Biochemist: A phenylalanine lies exposed on a strand of our target, halobacterial TATA-box binding protein (TBP), with a second on a nearby loop. We start from a 70-residue helical minibinder.

Target: MKIVSIMGSGSLGKEVDLETLVEELRDEVGESLEANFQSPGIVTVKFGDNSPAFSIYRTGSFQIRGALGHDGLNDAVDQLLEILSNIDFETGEVEFEEKTAVFMHDVHQGLELEILAVHLGLEYTEYEPEQFPGLVYRPPKHEATLLIFSSGKVLVVGTAKQEVARSVLKSLLDALEDSF

Starting design: DEEQKMAQLISSVMFAMIEFAKHKSSKLKKPWKRLLRALAKFMDSDLDEDDMEDLQDALKKFMKAFAKQQ

Predicted starting complex, target first:
Amino acid sequence: MKIVSIMGSGSLGKEVDLETLVEELRDEVGESLEANFQSPGIVTVKFGDNSPAFSIYRTGSFQIRGALGHDGLNDAVDQLLEILSNIDFETGEVEFEEKTAVFMHDVHQGLELEILAVHLGLEYTEYEPEQFPGLVYRPPKHEATLLIFSSGKVLVVGTAKQEVARSVLKSLLDALEDSF
Amino acid sequence: DEEQKMAQLISSVMFAMIEFAKHKSSKLKKPWKRLLRALAKFMDSDLDEDDMEDLQDALKKFMKAFAKQQ
């Protein structure tokens, strides 16, 4: 089981003039800055080709997506704060927490998703292949979700905690053993 | 490298899934269904590069449609 992506969110502790911020970021970062306004109140920036995405709100809220692992996310937060300091952007009380991640696993076997849904429990699964060819499994003990594909590839979403993702994955692996 | 590209693509698809769940719209159903089918094909094809490009295109179309609903 491998972490594919981790996401976090936080607050800069004050409201932000996003157009002024982007101008100052471009002066500091140069041509490697990518900046896209989704609306007048939300801008998404990247600081290079392999950069995580940083979404910054007029309210001072922000999100970081696409970091590789917990260390990569922490490095991204540090990068953002360092760049803001370099342009003399005064923050308020800065907060940040990990929110969710995506983990991937491969069981290296083809899966009969309709049969698997029965074994996992129909009350915990959704399998509507006309809408989504994968099996959605929401185990009762955890807030994490599995997306299970007929190839044997599995995505675990809805948690940033590796221990939770392992426990959810174990419930699937146990069900697969019972099928044989 | 390829691992970083895949990580950013999967992250963007998962973010789109979260945002769609919050802001469901009948105008997004068709781009959404196409995105989910492209994801499943990519996952079923042993992460094939052509299917990765198809997933990227489906994501771009979904995000464009999503932005118009805002």

Structural biologist: Those are target Phe149 and Phe132, which face binder helix 2, while helix 1 lies across the strands bearing Val4 and Val102. Every structure and outcome here is a computed prediction, unconfirmed by experiment.

Biochemist: Any binding benefit from the first candidate, Q4Y/D44E?

Structural biologist: No predicted benefit, no harm. In helix 1, Tyr4 still rests against target Asn50 and Leu68 but loses glutamine's hydrogen bond to the Asn50 backbone. In helix 2, Glu44 bonds to target Ser150 instead of the Ser151 backbone. The starting sequence remains the working design.

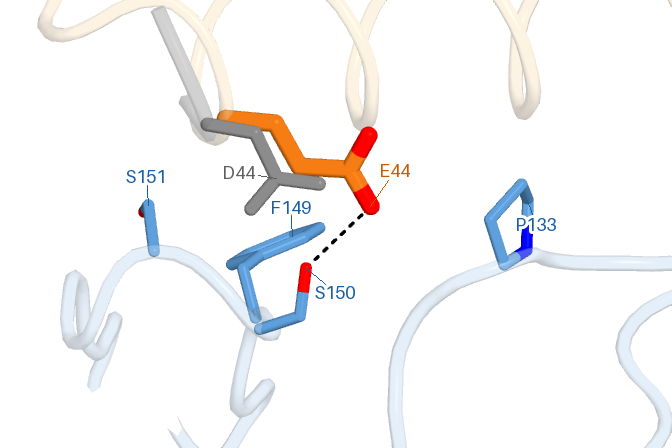
D44E beside target Ser150 and Ser151, with the old side chain gray, the new one orange and target residues blue. In every panel, a dashed line is a polar contact in that particular model; the text follows the consensus of the predictions, so the two can differ.

Biochemist: Can you tell me whether M14Y improves or worsens binding?

Structural biologist: Neither; it looks neutral in the prediction. This helix 1 tyrosine keeps methionine's contacts with target Val102 and Val157, reaches Thr100 and hydrogen-bonds to the Gly158 backbone. Binder Met6 leaves target Met104, perhaps offsetting the gain. Met14 stays for now.

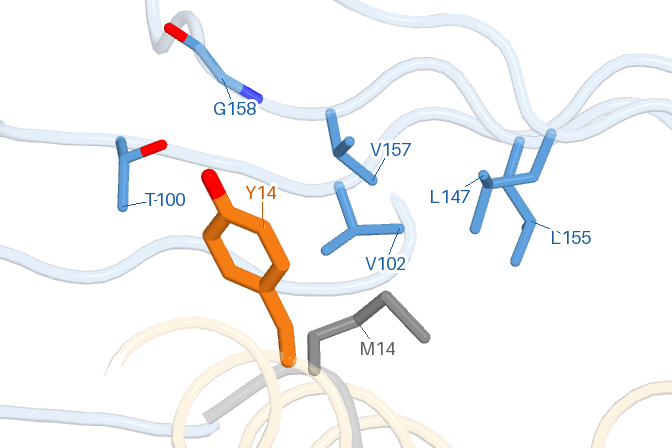
M14Y among target Thr100, Val102, Val157 and Gly158.

Biochemist: Is E3K/D44I likely to make the binder stickier?

Structural biologist: No, it's predicted to be less sticky, and its placement becomes uncertain. Binder Glu3 pairs with target Lys2, which a lysine would repel, and isoleucine cannot make Asp44's side-chain hydrogen bond. Either could be responsible, and neither is kept.

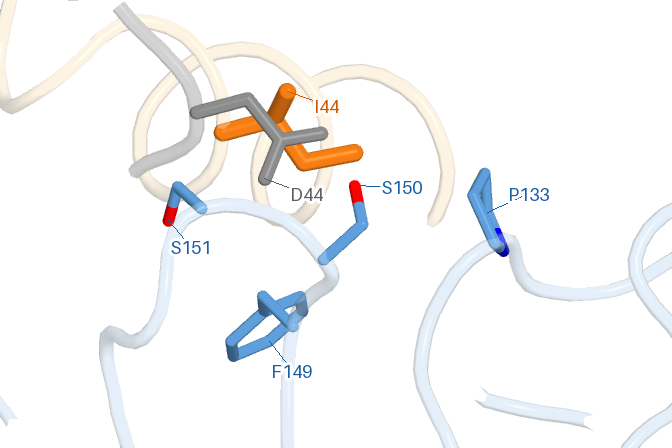
D44I near target Ser150 and Ser151.

Biochemist: Does A7K improve complementarity at the interface?

Structural biologist: Yes, predicted binding improves. Ala7 in helix 1 touches only target Leu68, whereas lysine also reaches Val4. Its long hydrocarbon stem probably covers that nonpolar patch better, though neighboring contacts shift too, with binder Ile10 trading target Val102 for Leu155. A7K enters the working design.

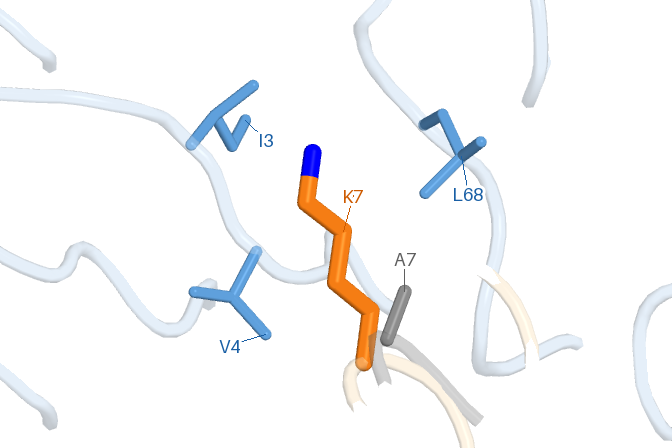
A7K beside target Val4 and Leu68.

Biochemist: How would M43I/D46F change the binder's engagement with the target?

Structural biologist: It weakens predicted engagement sharply, leaving no reliable arrangement. Met43 in helix 2 nestles against target Phe149, Lys153 and Leu155, where a branched isoleucine may fit poorly. Phenylalanine also removes the salt bridge from binder loop residue Asp46 to Lys153. I can't divide the blame; both are dropped.

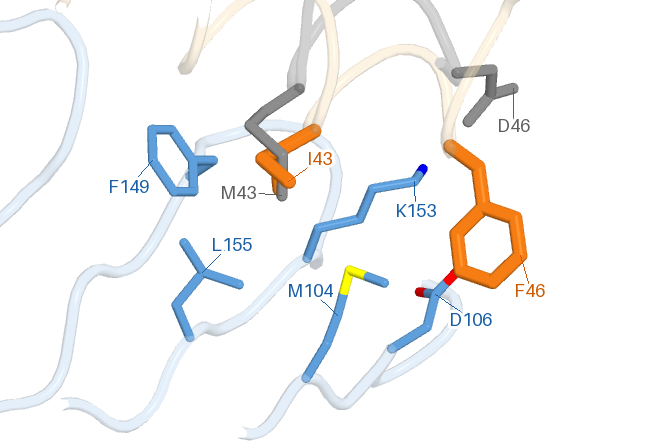
M43I/D46F near target Phe149, Lys153 and Leu155.

Biochemist: Any binding benefit from D1T/L47D?

Structural biologist: None. It's a predicted liability. Binder Asp1 only grazes target Asn50, and threonine finds no lasting partner. In the binder's loop, Leu47 leans on target Lys153; Asp47 forms a salt bridge there instead, but Asp46 loses its own. Giving up nonpolar contact merely to move a charge pair may be the cost. We keep neither.

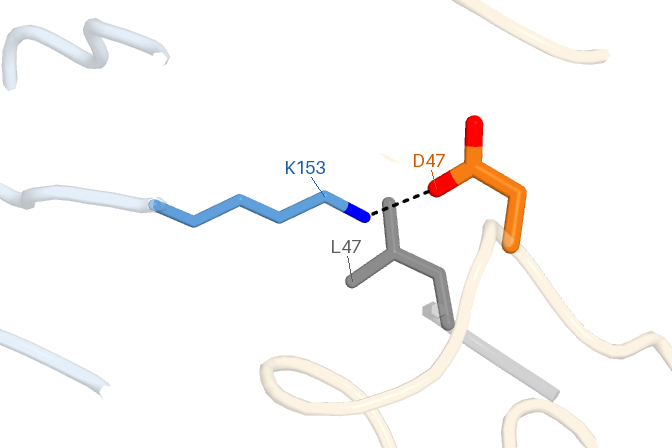
L47D next to target Lys153.

Biochemist: Does Q4E/I10L improve or worsen binding?

Structural biologist: Worsens it, by the prediction. Glu4 retains target Leu68 but lets go of Asn50. Further along helix 1, Leu10 retains target Val4 but loses Leu155. Both substitutions thin the interface, so either might matter, and the candidate is set aside.

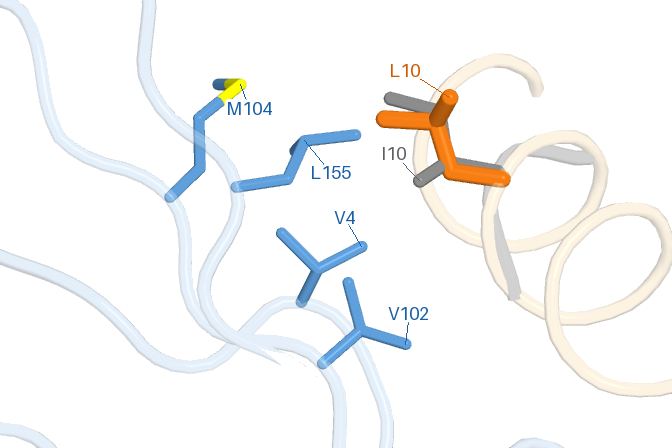
I10L among target Val4, Val102 and Leu155.

Biochemist: Is Q8L likely to make it stickier?

Structural biologist: No, predicted binding is about unchanged. Gln8 in helix 1 now just brushes target Lys46, Asn50 and Ser51, while leucine settles against Lys46. A nonpolar contact at this polar edge seems worth little, so Gln8 stays.

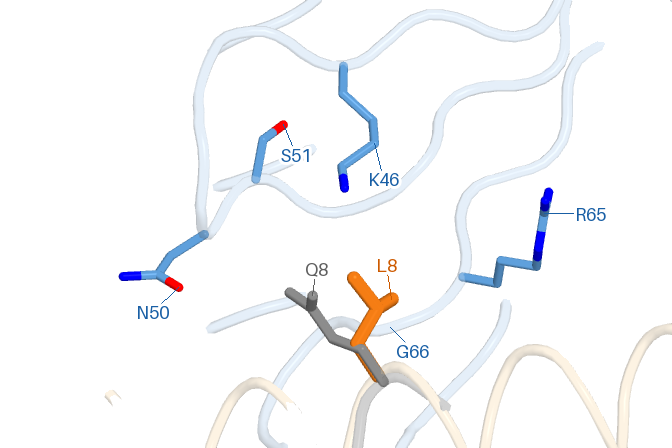
Q8L near target Lys46, Asn50 and Ser51.

Biochemist: Does M14Y/L36M make for a better fit?

Structural biologist: Yes, modelled binding improves. Tyr14 keeps target Val102 and Val157 and hydrogen-bonds to Thr100 and the Gly158 backbone. It gives up Leu147 and Leu155, but binder Met17 picks up Leu147. Met36 in helix 2 meets target Phe132, as leucine does. M14Y alone is neutral before Lys7 arrives, so the gain could reflect Met36, the new background or the combination. Both go forward.

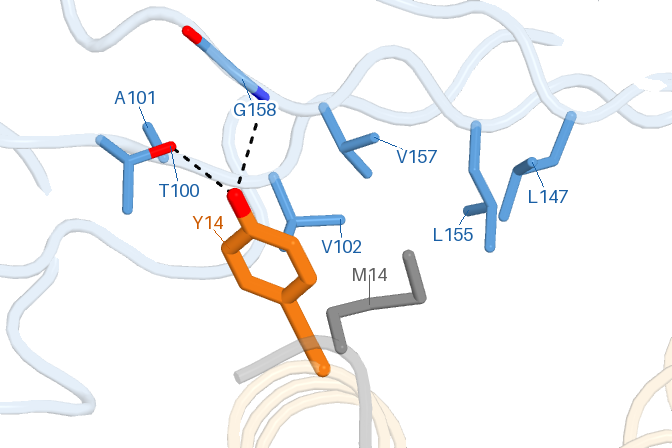
M14Y with target Thr100, Val102, Val157 and Gly158.

Biochemist: How would Y14D/R37K change engagement?

Structural biologist: It weakens predicted engagement. Short, charged Asp14 touches only target Val102, losing tyrosine's hydrogen bonds and its contact with Val157. In helix 2, Lys37 keeps arginine's contacts with target Pro133 and the Glu130 backbone but misses the Pro129 backbone. I suspect the lost ring, though this pair can't establish that. The working design stands.

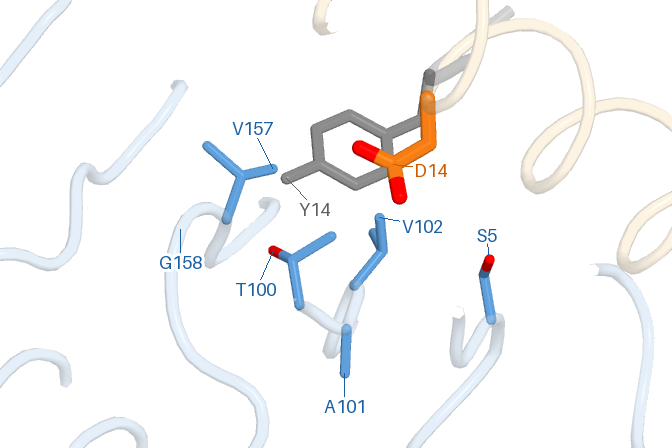
Y14D facing target Thr100, Val102 and Val157.

Biochemist: Any benefit from S11L?

Structural biologist: None. It's a large predicted liability. Ser11 in helix 1 hydrogen-bonds to target Ser5. Leucine presses against Ser5 and target Met7 without that bond, while binder Glu3 and Met6 lose target Lys2 and Met104. A bulky nonpolar group here probably displaces the helix, so serine stays.

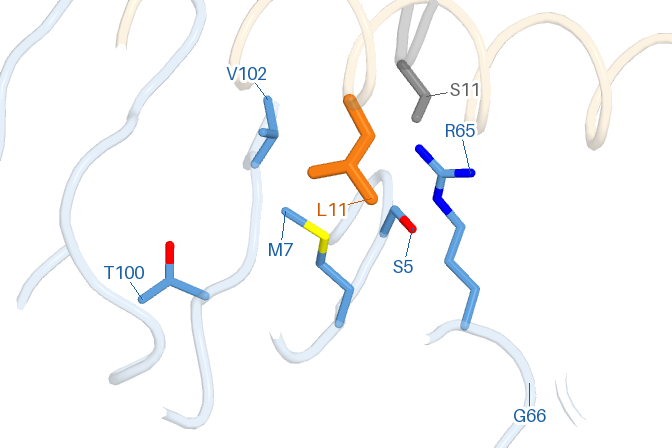
S11L against target Ser5 and Met7.

Biochemist: Can you tell me whether I10R helps or hurts?

Structural biologist: It hurts predicted binding badly, and the binder can't be placed with confidence. Ile10 sits against target Val4 on a hydrophobic stretch of sheet, where burying a long, charged arginine would likely be costly. Ile10 is retained.

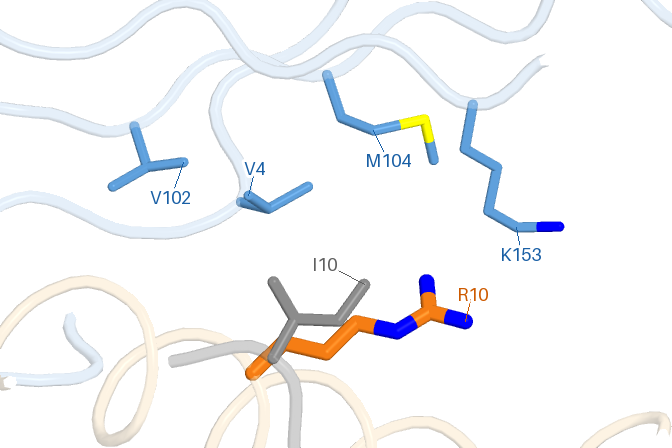
I10R near target Val4, Val102 and Met104.

Biochemist: Would L39V make the binder stickier?

Structural biologist: No, it's expected to be far less sticky, with no dependable binding position. Leu39 in helix 2 lies against the ring of target Phe149. Valine is shorter and less comfortable in a helix, so it may fail to reach. We keep leucine.

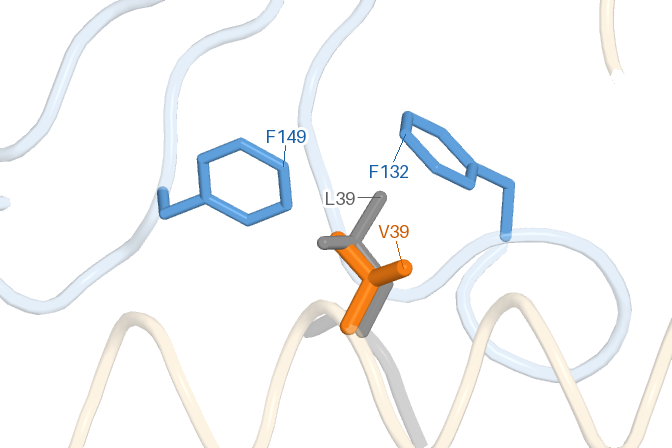
L39V beside target Phe132 and Phe149.

Biochemist: Does L39A improve complementarity?

Structural biologist: No, predicted binding is far worse, and the placement is again uncertain. Alanine suits helices well, so lost side-chain volume against target Phe149 is the likelier explanation for both substitutions. Leu39 remains.

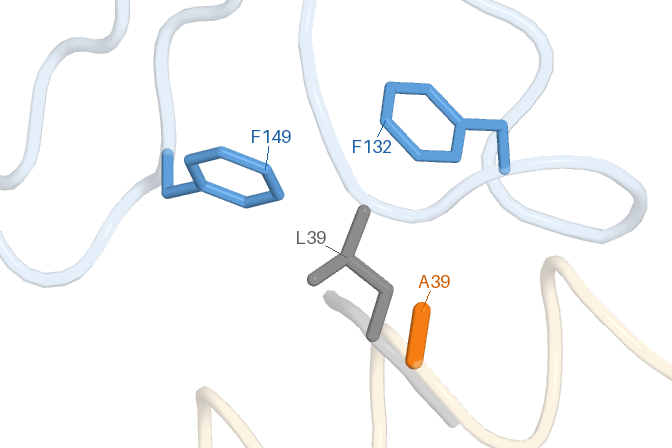
L39A beside target Phe132 and Phe149.

Biochemist: What does D44N do to engagement?

Structural biologist: It leaves predicted engagement about unchanged. Like aspartate, asparagine hydrogen-bonds to the target's Ser150 side chain and the Ser150 and Ser151 backbone, although binder Tyr14 loses its bond to target Thr100. Hydrogen bonding seems to matter more than charge at position 44. Asp44 stays.

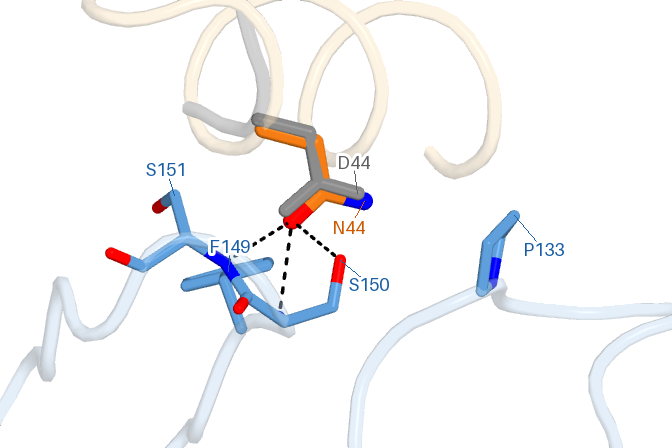
D44N at target Ser150 and Ser151.

Biochemist: Any binding benefit from F66L?

Structural biologist: Yes, a predicted benefit. Neither residue at this helix 3 position keeps any regular contact with the target, so the interface doesn't explain it. An effect on the binder's own fold is only a guess. F66L joins the working design.

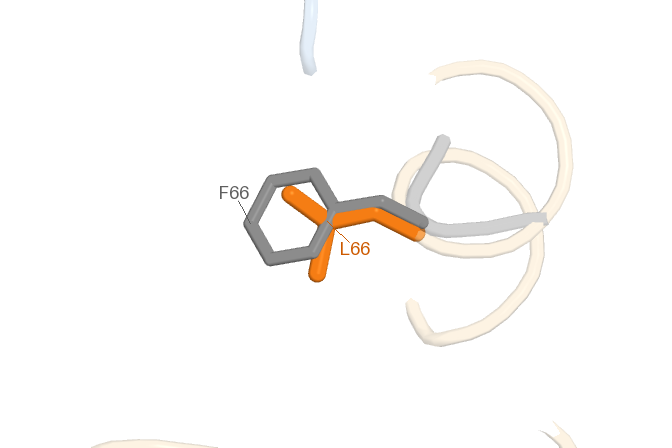
F66L, with no target residue close enough to be drawn.

Biochemist: Does F15H/R37H improve or worsen binding?

Structural biologist: Improves it, according to the prediction. His15 in helix 1 lies against target Arg65, as phenylalanine does, and adds a hydrogen bond to it. His37 keeps target Pro133 and the Glu130 backbone bond but loses the Pro129 one. A polar ring plausibly suits Arg65, but neither substitution is isolated. Both are carried forward.

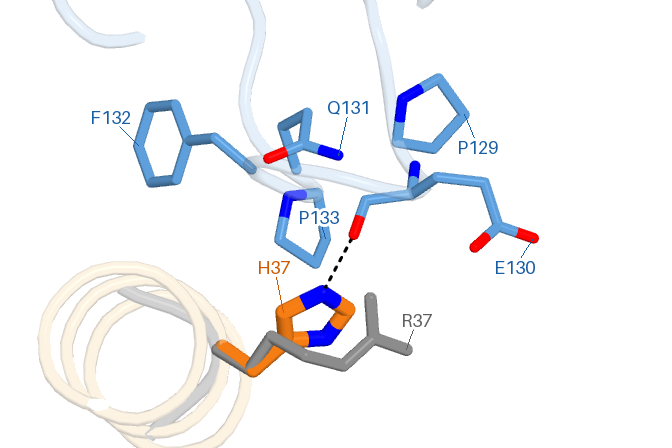
R37H along target Pro129, Glu130 and Pro133.

Biochemist: Is S11D likely to make the binder stickier?

Structural biologist: No, it's predicted to be about the same. Aspartate preserves the hydrogen bond to target Ser5 and adds a salt bridge with Arg65, whose value may be offset by stripping water from the charges. Set beside leucine, it suggests this position needs a compact polar group. Ser11 stays.

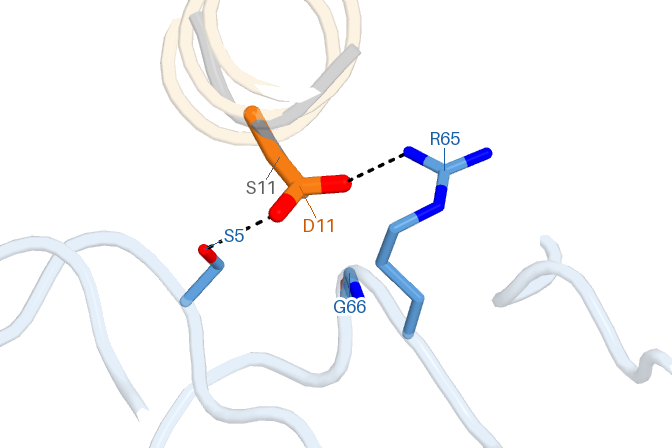
S11D near target Ser5 and Arg65.

Biochemist: Which design is best overall?

Structural biologist: The one carrying A7K/M14Y/F15H/L36M/R37H/F66L. It is predicted to bind far better than the starting design, with a confidently modelled interface.

Final design: DEEQKMKQLISSVYHAMIEFAKHKSSKLKKPWKRLMHALAKFMDSDLDEDDMEDLQDALKKFMKALAKQQ

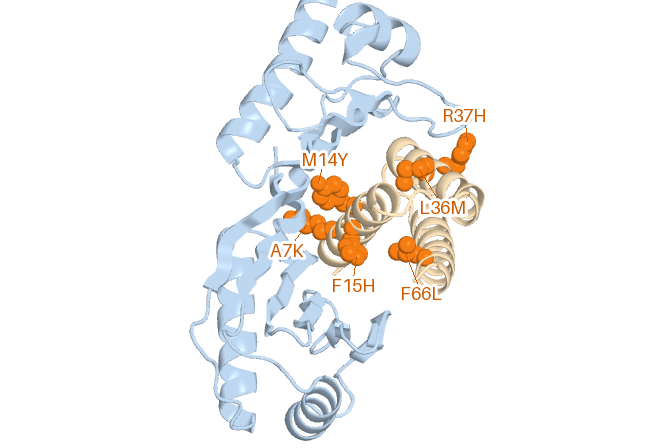
The whole final complex, with the target pale blue, the binder pale orange and side chains that differ from the start as orange spheres.

Biochemist: So what does this target want from a binder?

Structural biologist: The predictions favor nonpolar coverage of its sheet and phenylalanines, bordered by hydrogen bonds. On helix 1, that means a long side chain at position 7 over target Val4 and Leu68, isoleucine at 10 against Val4 and Leu155, and a small polar residue at 11 for Ser5. Tyr14, reaching target Thr100, Val157 and Gly158, and His15, beside Arg65, fit well, though each gains only alongside another substitution.

On helix 2, they favor a full-sized leucine at 39, with Met36 and Met43 also covering target Phe132 and Phe149, and a hydrogen-bonding residue at 44 for Ser150 and Ser151. In the following loop, Asp46 and Leu47 offer target Lys153 both a counter-charge and a nonpolar surface.

The clearest things to avoid are shrinking position 39, putting arginine at 10 and placing a bulky hydrophobe at 11. Paired substitutions also caution against aspartate at 14 and against disturbing the residues around target Lys153. An added contact alone is no promise of better predicted binding.